An antibody Fv against an acidic patch on an anti-sigma factor

A glutamate at the end of a strand, flanked by other acidic residues, stood out on the surface of the target, an anti-sigma factor from Actinomycetes. The starting antibody Fv surrounded it with light-chain loops. Every structure and every verdict on binding here came from computation, not measurement.

The target, possibly a single domain of the protein: MLATAAAAFAVGWLVRPTPPPPPLESVAVQVSDPDISATADVVPHTWGVEVKLSGSGFTAGEVYRVAVLEEDGDAAPAGAFLGTGPAELDCNLNSPVLRTDAEGFVVVDASGAVVLSSEF

The starting Fv: VH: QVQLVQSGAEVKKPGSSVKVSCKASGYNITLFKDSWVRQAPGQGLEYLGIIDVEYPFVNYNEKFKGRVTITADKSTSTAYMELSSLRSEDTAVYYCARQRKRKYRGGHYFDVWGQGTMVTVSS VL: DVVMTQSPLSLPVTLGQPASISCRSSQSLVSNKGNNMLYWFQQRPGQSPRRLIYKASNRDSGVPDRFSGSGSGTDFTLKISRVEAEDVGVYYCMQNLHLEYTFGQGTKLEIK

A model of the two together, with the target as the first chain:
Amino acid sequence: MLATAAAAFAVGWLVRPTPPPPPLESVAVQVSDPDISATADVVPHTWGVEVKLSGSGFTAGEVYRVAVLEEDGDAAPAGAFLGTGPAELDCNLNSPVLRTDAEGFVVVDASGAVVLSSEF
Amino acid sequence: QVQLVQSGAEVKKPGSSVKVSCKASGYNITLFKDSWVRQAPGQGLEYLGIIDVEYPFVNYNEKFKGRVTITADKSTSTAYMELSSLRSEDTAVYYCARQRKRKYRGGHYFDVWGQGTMVTVSS
Amino acid sequence: DVVMTQSPLSLPVTLGQPASISCRSSQSLVSNKGNNMLYWFQQRPGQSPRRLIYKASNRDSGVPDRFSGSGSGTDFTLKISRVEAEDVGVYYCMQNLHLEYTFGQGTKLEIK
């Protein structure tokens, strides 16, 4: 009954409890470009806060830069992404700023202008 | 000695542009932010924008969006503010000032201002 | 937009008497680290502004101890315990928590 033993083993593996996913902290997003639609979550890590950004309407082919802000508006770079126009994008952006030190984040376009921000 | 020295006074016609320089000495400008503030005659202080020179990142007062450009040249330790499409109401003293970043430690929350640059916009 | 509202806008004071200037913010100025991100500046006649107080209550180097800042959240006060002739000028509050700085309207301190 090799097939029966293999099926029981496979079922045992499939029904193992998985740890619950880490809770995401949803953060409010303020957009200054009406063509942009976005949401964000943050994840605190021992090495810094991670920003999970989802959205559309970022100009296709344009480079956007992301920074996590501390009090006083100090900016810590968290990476960059290329706009995909109307297509949905998802970005995960790492920063060296601990969640307790973070005041929010900004997304800037190639001109340096803030197109999206969050305060948390 | 920490110091910010601005370029001299300017007289401009409506519709033109002005670019004010702010030369820093006695510190590394990449460890600070450079802010720009103006003051019309007899009026209060008005924020124009700020540059974090290191990355850089620039944030502008939305009132001036599209007319103001703030830049910095690390090699000359000089920041610049350019205001375009000038109008008579842009007549003001323009100041640069430095701001502390978290990387600059030591417990000294020192704020240094330039001497101001008078910009007069008239026909 | 964070609106900073100062009161009074004009403050005539007798030499040697106390002065008090109020600043209110339309939003909380408390950072996630718990600091009040409110600043006070002095502008003497014909001079550039000078920072007096940072983070609501801390005097800058070289600022006389007759100046003190207090308050938290949205309500802040600058006090001068005994006004001297050199204190004539305009006093501004400013917030530095939200993306762009915003200043109060200014309070003109004069000796009567």

Binder residues carry the prefix H: or L: for the heavy or light chain, and target residues carry none. Numbering runs sequentially along each chain. The glutamate, Glu71, lay in a stretch with Glu70, Asp72 and Asp74, while CDR-H2 covered a less polar surface that included Ala67, Ala75 and Val108.

In round 1, H:Arg102Lys ranked better than the starting design and was carried forward. The arginine in CDR-H3 had formed a salt bridge with Glu70 and a hydrogen bond from its backbone to Asp74. Lysine kept both and gave up only the packing against Asp74, so the contacts did not explain the gain.

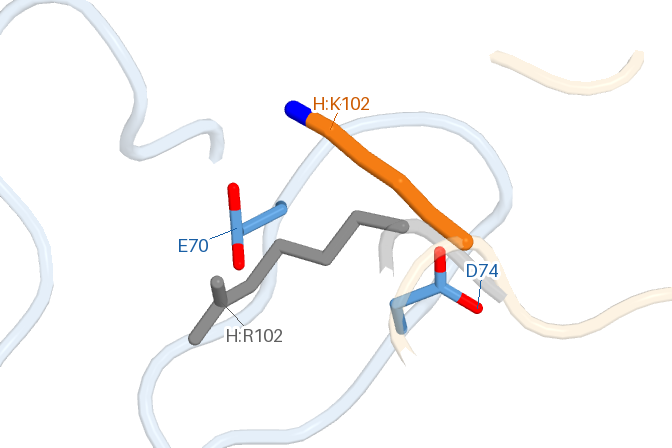
H:Arg102Lys beside Glu70 and Asp74, with the old side chain in gray, the new one in orange and target residues in blue. These views use one predicted model apiece and draw its polar contacts as dashes; the text counts only contacts that most of the models share.

Round 2 combined H:Asp52Arg with L:Asn32Ser and ranked far worse than the best design so far. In CDR-H2, the aspartate had only grazed Ala75, whereas arginine hydrogen-bonded to the backbone of Gly73. In CDR-L1, serine kept the asparagine's hydrogen bonds to Ala102 and Glu103 and added another to Glu103, but lost the packing there and the bond to the Phe120 backbone. Either replacement could have been responsible, and neither was kept.

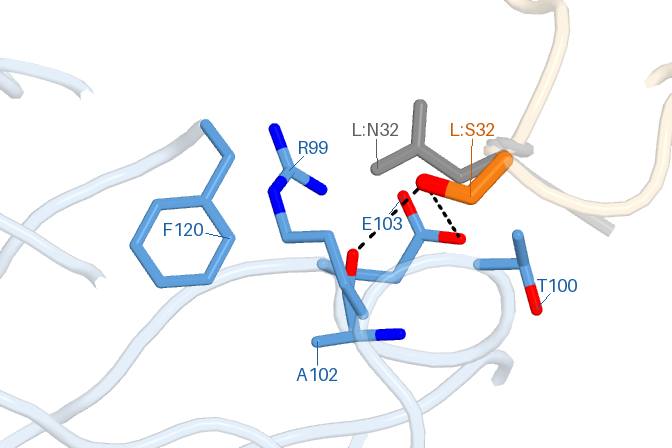
L:Asn32Ser with target residues Arg99, Thr100, Ala102, Glu103 and Phe120.

For L:Met37Tyr, in round 3, the predicted effect was strongly negative, and methionine stayed. Its flexible side chain had lain against Glu71 and Asp72. The tyrosine could not be placed reliably, so it is only an inference that a rigid ring was too bulky for this part of CDR-L1.

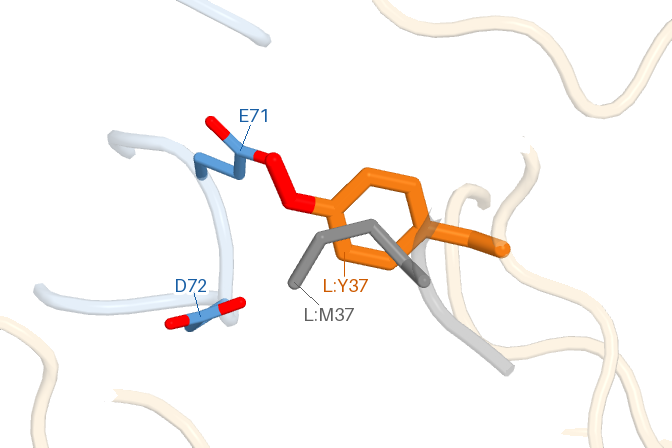
L:Met37Tyr with target residues Glu71 and Asp72.

Round 4 introduced H:Phe57Ile, which ranked better and joined the design. The phenylalanine in CDR-H2 had touched Ala67, Ala75 and Val108. Isoleucine rested on Val108 alone, while the backbone of nearby H:Tyr55 gained a hydrogen bond to Arg65. A smaller hydrophobic side chain may have let the loop settle more comfortably against the target's strands.

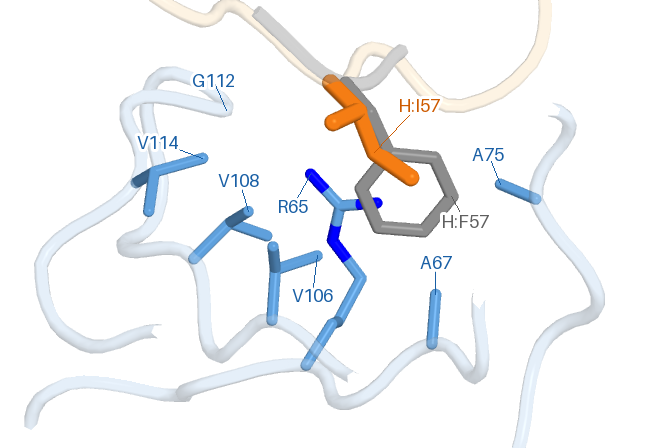
H:Phe57Ile amid target residues including Arg65, Ala67, Ala75 and Val108.

With L:Lys55Val in round 5, the design ranked far worse, and the replacement was dropped. The CDR-L2 lysine had formed salt bridges with Glu71 and Asp72, whereas valine made no lasting contact. Hydrogen bonds also disappeared between H:Tyr55 and Arg65, L:Asn32 and Phe120, and L:Tyr39 and Asp72. Removing a positive charge from these clustered carboxylates probably unsettled the wider interface.

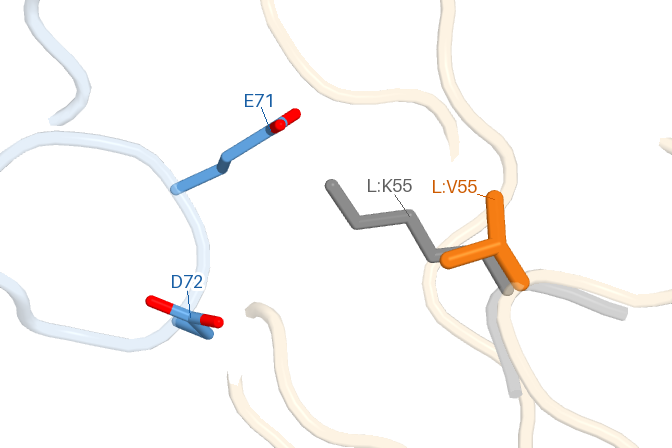
L:Lys55Val with target residues Glu71 and Asp72.

H:Tyr55Glu left the ranking about the same in round 6 and was not adopted. Tyrosine had hydrogen-bonded to Arg65 and the Ala75 backbone and leaned on Pro77, while glutamate merely brushed these residues. New packing elsewhere may have compensated, with H:Asn59 meeting Val114, H:Lys65 meeting Ser32 and L:Leu99 meeting Glu119.

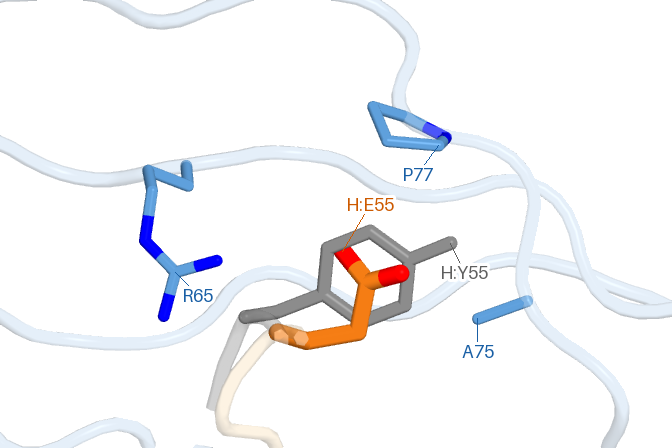
H:Tyr55Glu with target residues Arg65, Ala75 and Pro77.

Round 7 paired H:Val58Ile with L:Leu97Lys. The predicted effect was positive, and both were retained. Like valine, isoleucine sat against Gly112 and made backbone-to-backbone hydrogen bonds with Gly112 and Val114. In CDR-L3, leucine had scarcely reached Glu103, but lysine formed a salt bridge with it. The new charge pair is a plausible source of the gain, although neither replacement was tested alone.

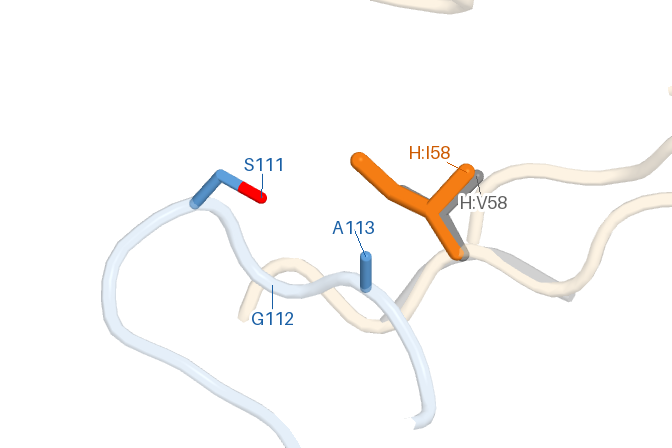
H:Val58Ile with target residues Ser111, Gly112 and Ala113.

In round 8, L:His98Thr ranked about level with the best design so far, which kept its histidine. Threonine preserved the packing against Glu119 but not the hydrogen bond, suggesting that this bond from CDR-L3 contributed little.

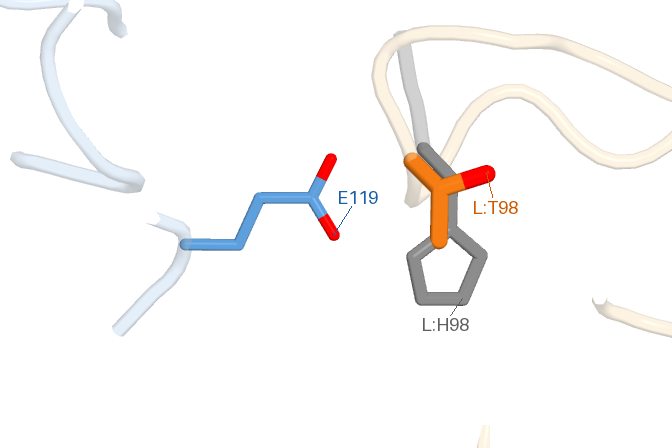
L:His98Thr with target residue Glu119.

The predicted effect of L:Tyr39Asn in round 9 was neutral, and tyrosine remained. Its hydrogen bond to Asp72 was lost with the shorter asparagine, which found no stable partner on the target. Asp72 had other partners, including L:Asn96, which may have made the bond dispensable.

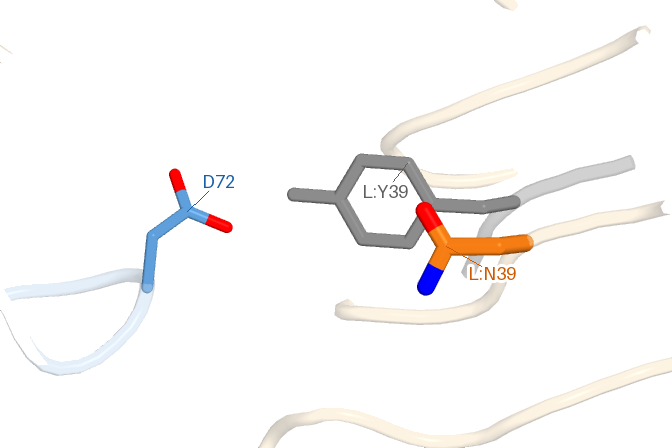
L:Tyr39Asn with target residue Asp72.

Round 10 tested L:Ser31His, which ranked far worse and was discarded. Serine had nestled against Glu71 and hydrogen-bonded to it. Histidine still touched Glu71 but bonded to Glu103 instead. Next door, L:Asn32 lost its bond to Phe120 and its packing on Glu103, and L:Lys33 left Glu71. New links from H:Tyr109 to Asp72 and from L:Lys33 to Asp101 did not make up the difference. The larger side chain seems to have pushed CDR-L1 out of position.

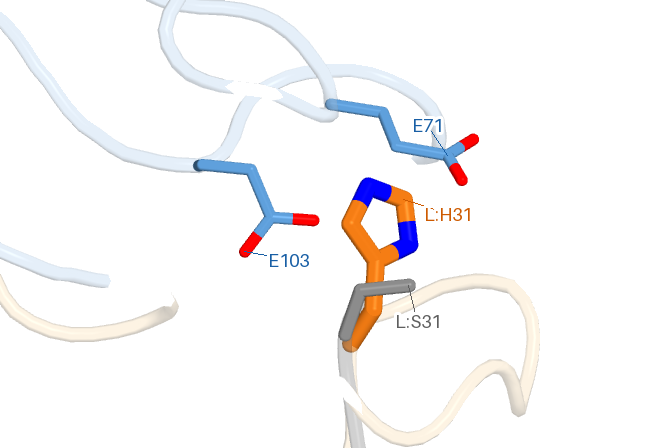
L:Ser31His with target residues Glu71 and Glu103.

Together, H:Lys102Gln and L:Ser31Arg had a strongly negative predicted effect in round 11, and neither was carried forward. Glutamine retained the backbone bond to Asp74 but lost the salt bridge with Glu70. Arginine abandoned Glu71 for a salt bridge with Glu103, while L:Lys97 lost its own bridge to that residue. Once again L:Asn32 let go of Phe120 and L:Lys33 of Glu71. The resemblance to round 10 points toward L:Ser31Arg, though this pair could not establish it.

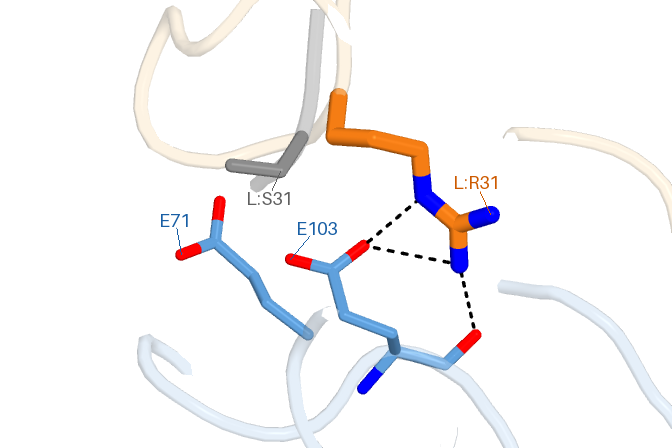
L:Ser31Arg with target residues Glu71 and Glu103.

H:Ile58Asn, in round 12, ranked far worse, so isoleucine stayed. Asparagine maintained the contacts with Gly112, but the backbone pairing with Val114 was gone. Valine and isoleucine are both hydrophobic and beta-branched, and they may have supported the extended conformation that this pairing requires.

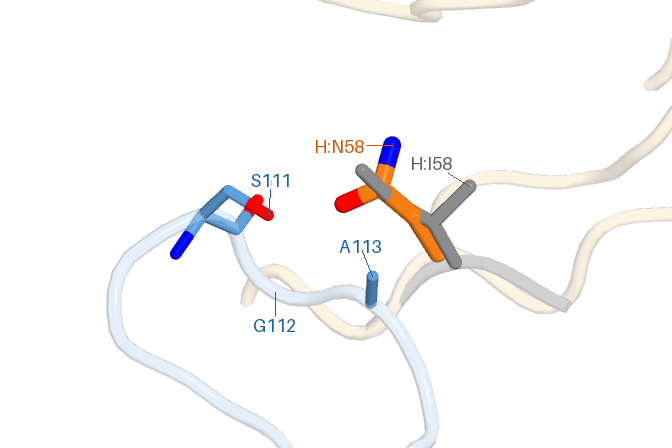
H:Ile58Asn with target residues Ser111, Gly112 and Ala113.

In round 13, H:Lys102Ala made no appreciable difference to the ranking, and lysine was kept. Alanine lost the salt bridge with Glu70 while preserving the backbone bond to Asp74. The charge therefore seemed unnecessary, which cast further suspicion on L:Ser31Arg in round 11 and suggested that round 1 had benefited mainly from removing arginine.

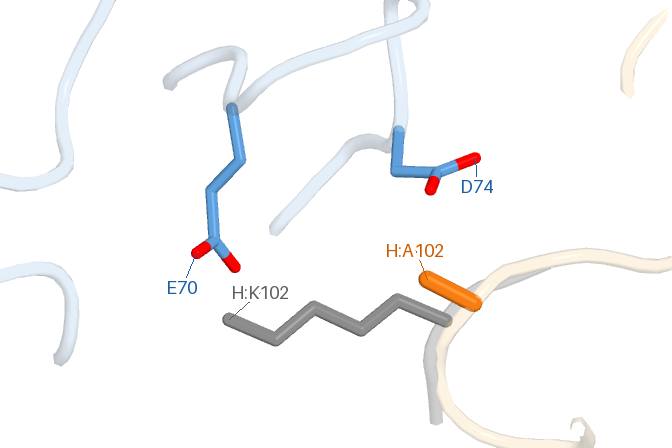
H:Lys102Ala with target residues Glu70 and Asp74.

Round 14 brought L:Lys33Tyr, which ranked about the same and was not retained. Tyrosine lay against Glu71 and Asp101 as lysine had, and an added hydrogen bond from its backbone to Glu103 brought no evident benefit.

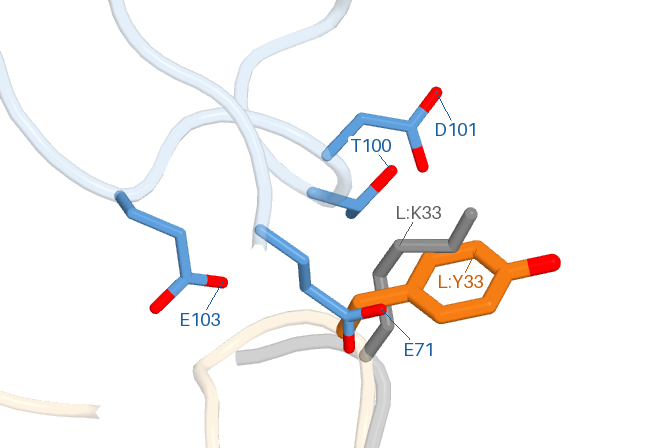
L:Lys33Tyr with target residues Glu71, Thr100, Asp101 and Glu103.

The best design overall was that of round 7, carrying H:Phe57Ile, H:Val58Ile, H:Arg102Lys and L:Leu97Lys. It ranked far better than the start, and its interface was predicted with confidence.

Its sequence: VH: QVQLVQSGAEVKKPGSSVKVSCKASGYNITLFKDSWVRQAPGQGLEYLGIIDVEYPIINYNEKFKGRVTITADKSTSTAYMELSSLRSEDTAVYYCARQRKKKYRGGHYFDVWGQGTMVTVSS VL: DVVMTQSPLSLPVTLGQPASISCRSSQSLVSNKGNNMLYWFQQRPGQSPRRLIYKASNRDSGVPDRFSGSGSGTDFTLKISRVEAEDVGVYYCMQNKHLEYTFGQGTKLEIK

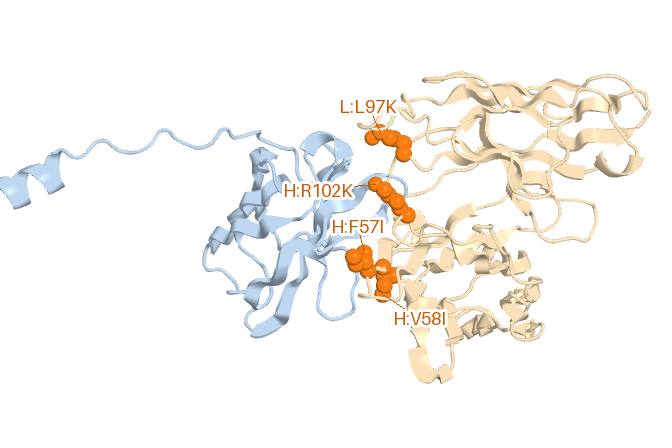
The whole final complex, with the target in pale blue, the binder in pale orange and the side chains that differ from the start as orange spheres.

The predictions favored a binder that fitted closely around Glu71 and Asp72, with a positive charge at L:Lys55, a small hydrogen-bonding side chain at L:Ser31 and a flexible one at L:Met37. In CDR-H2 they favored compact, branched hydrophobic residues, with H:Ile57 against Val108 and H:Ile58 pairing its backbone with Gly112 and Val114. A lysine facing Glu103, L:Lys97, was also favored, although its gain was seen only together with H:Ile58.

H:Tyr55, H:Lys102, L:Lys33, L:Tyr39 and L:His98 each tolerated a quite different side chain, so not every polar contact appeared essential. By these predictions, the things to avoid were bulk in place of L:Ser31, an aromatic ring in place of L:Met37, a polar residue such as asparagine in place of H:Ile58, and loss of the charge at L:Lys55.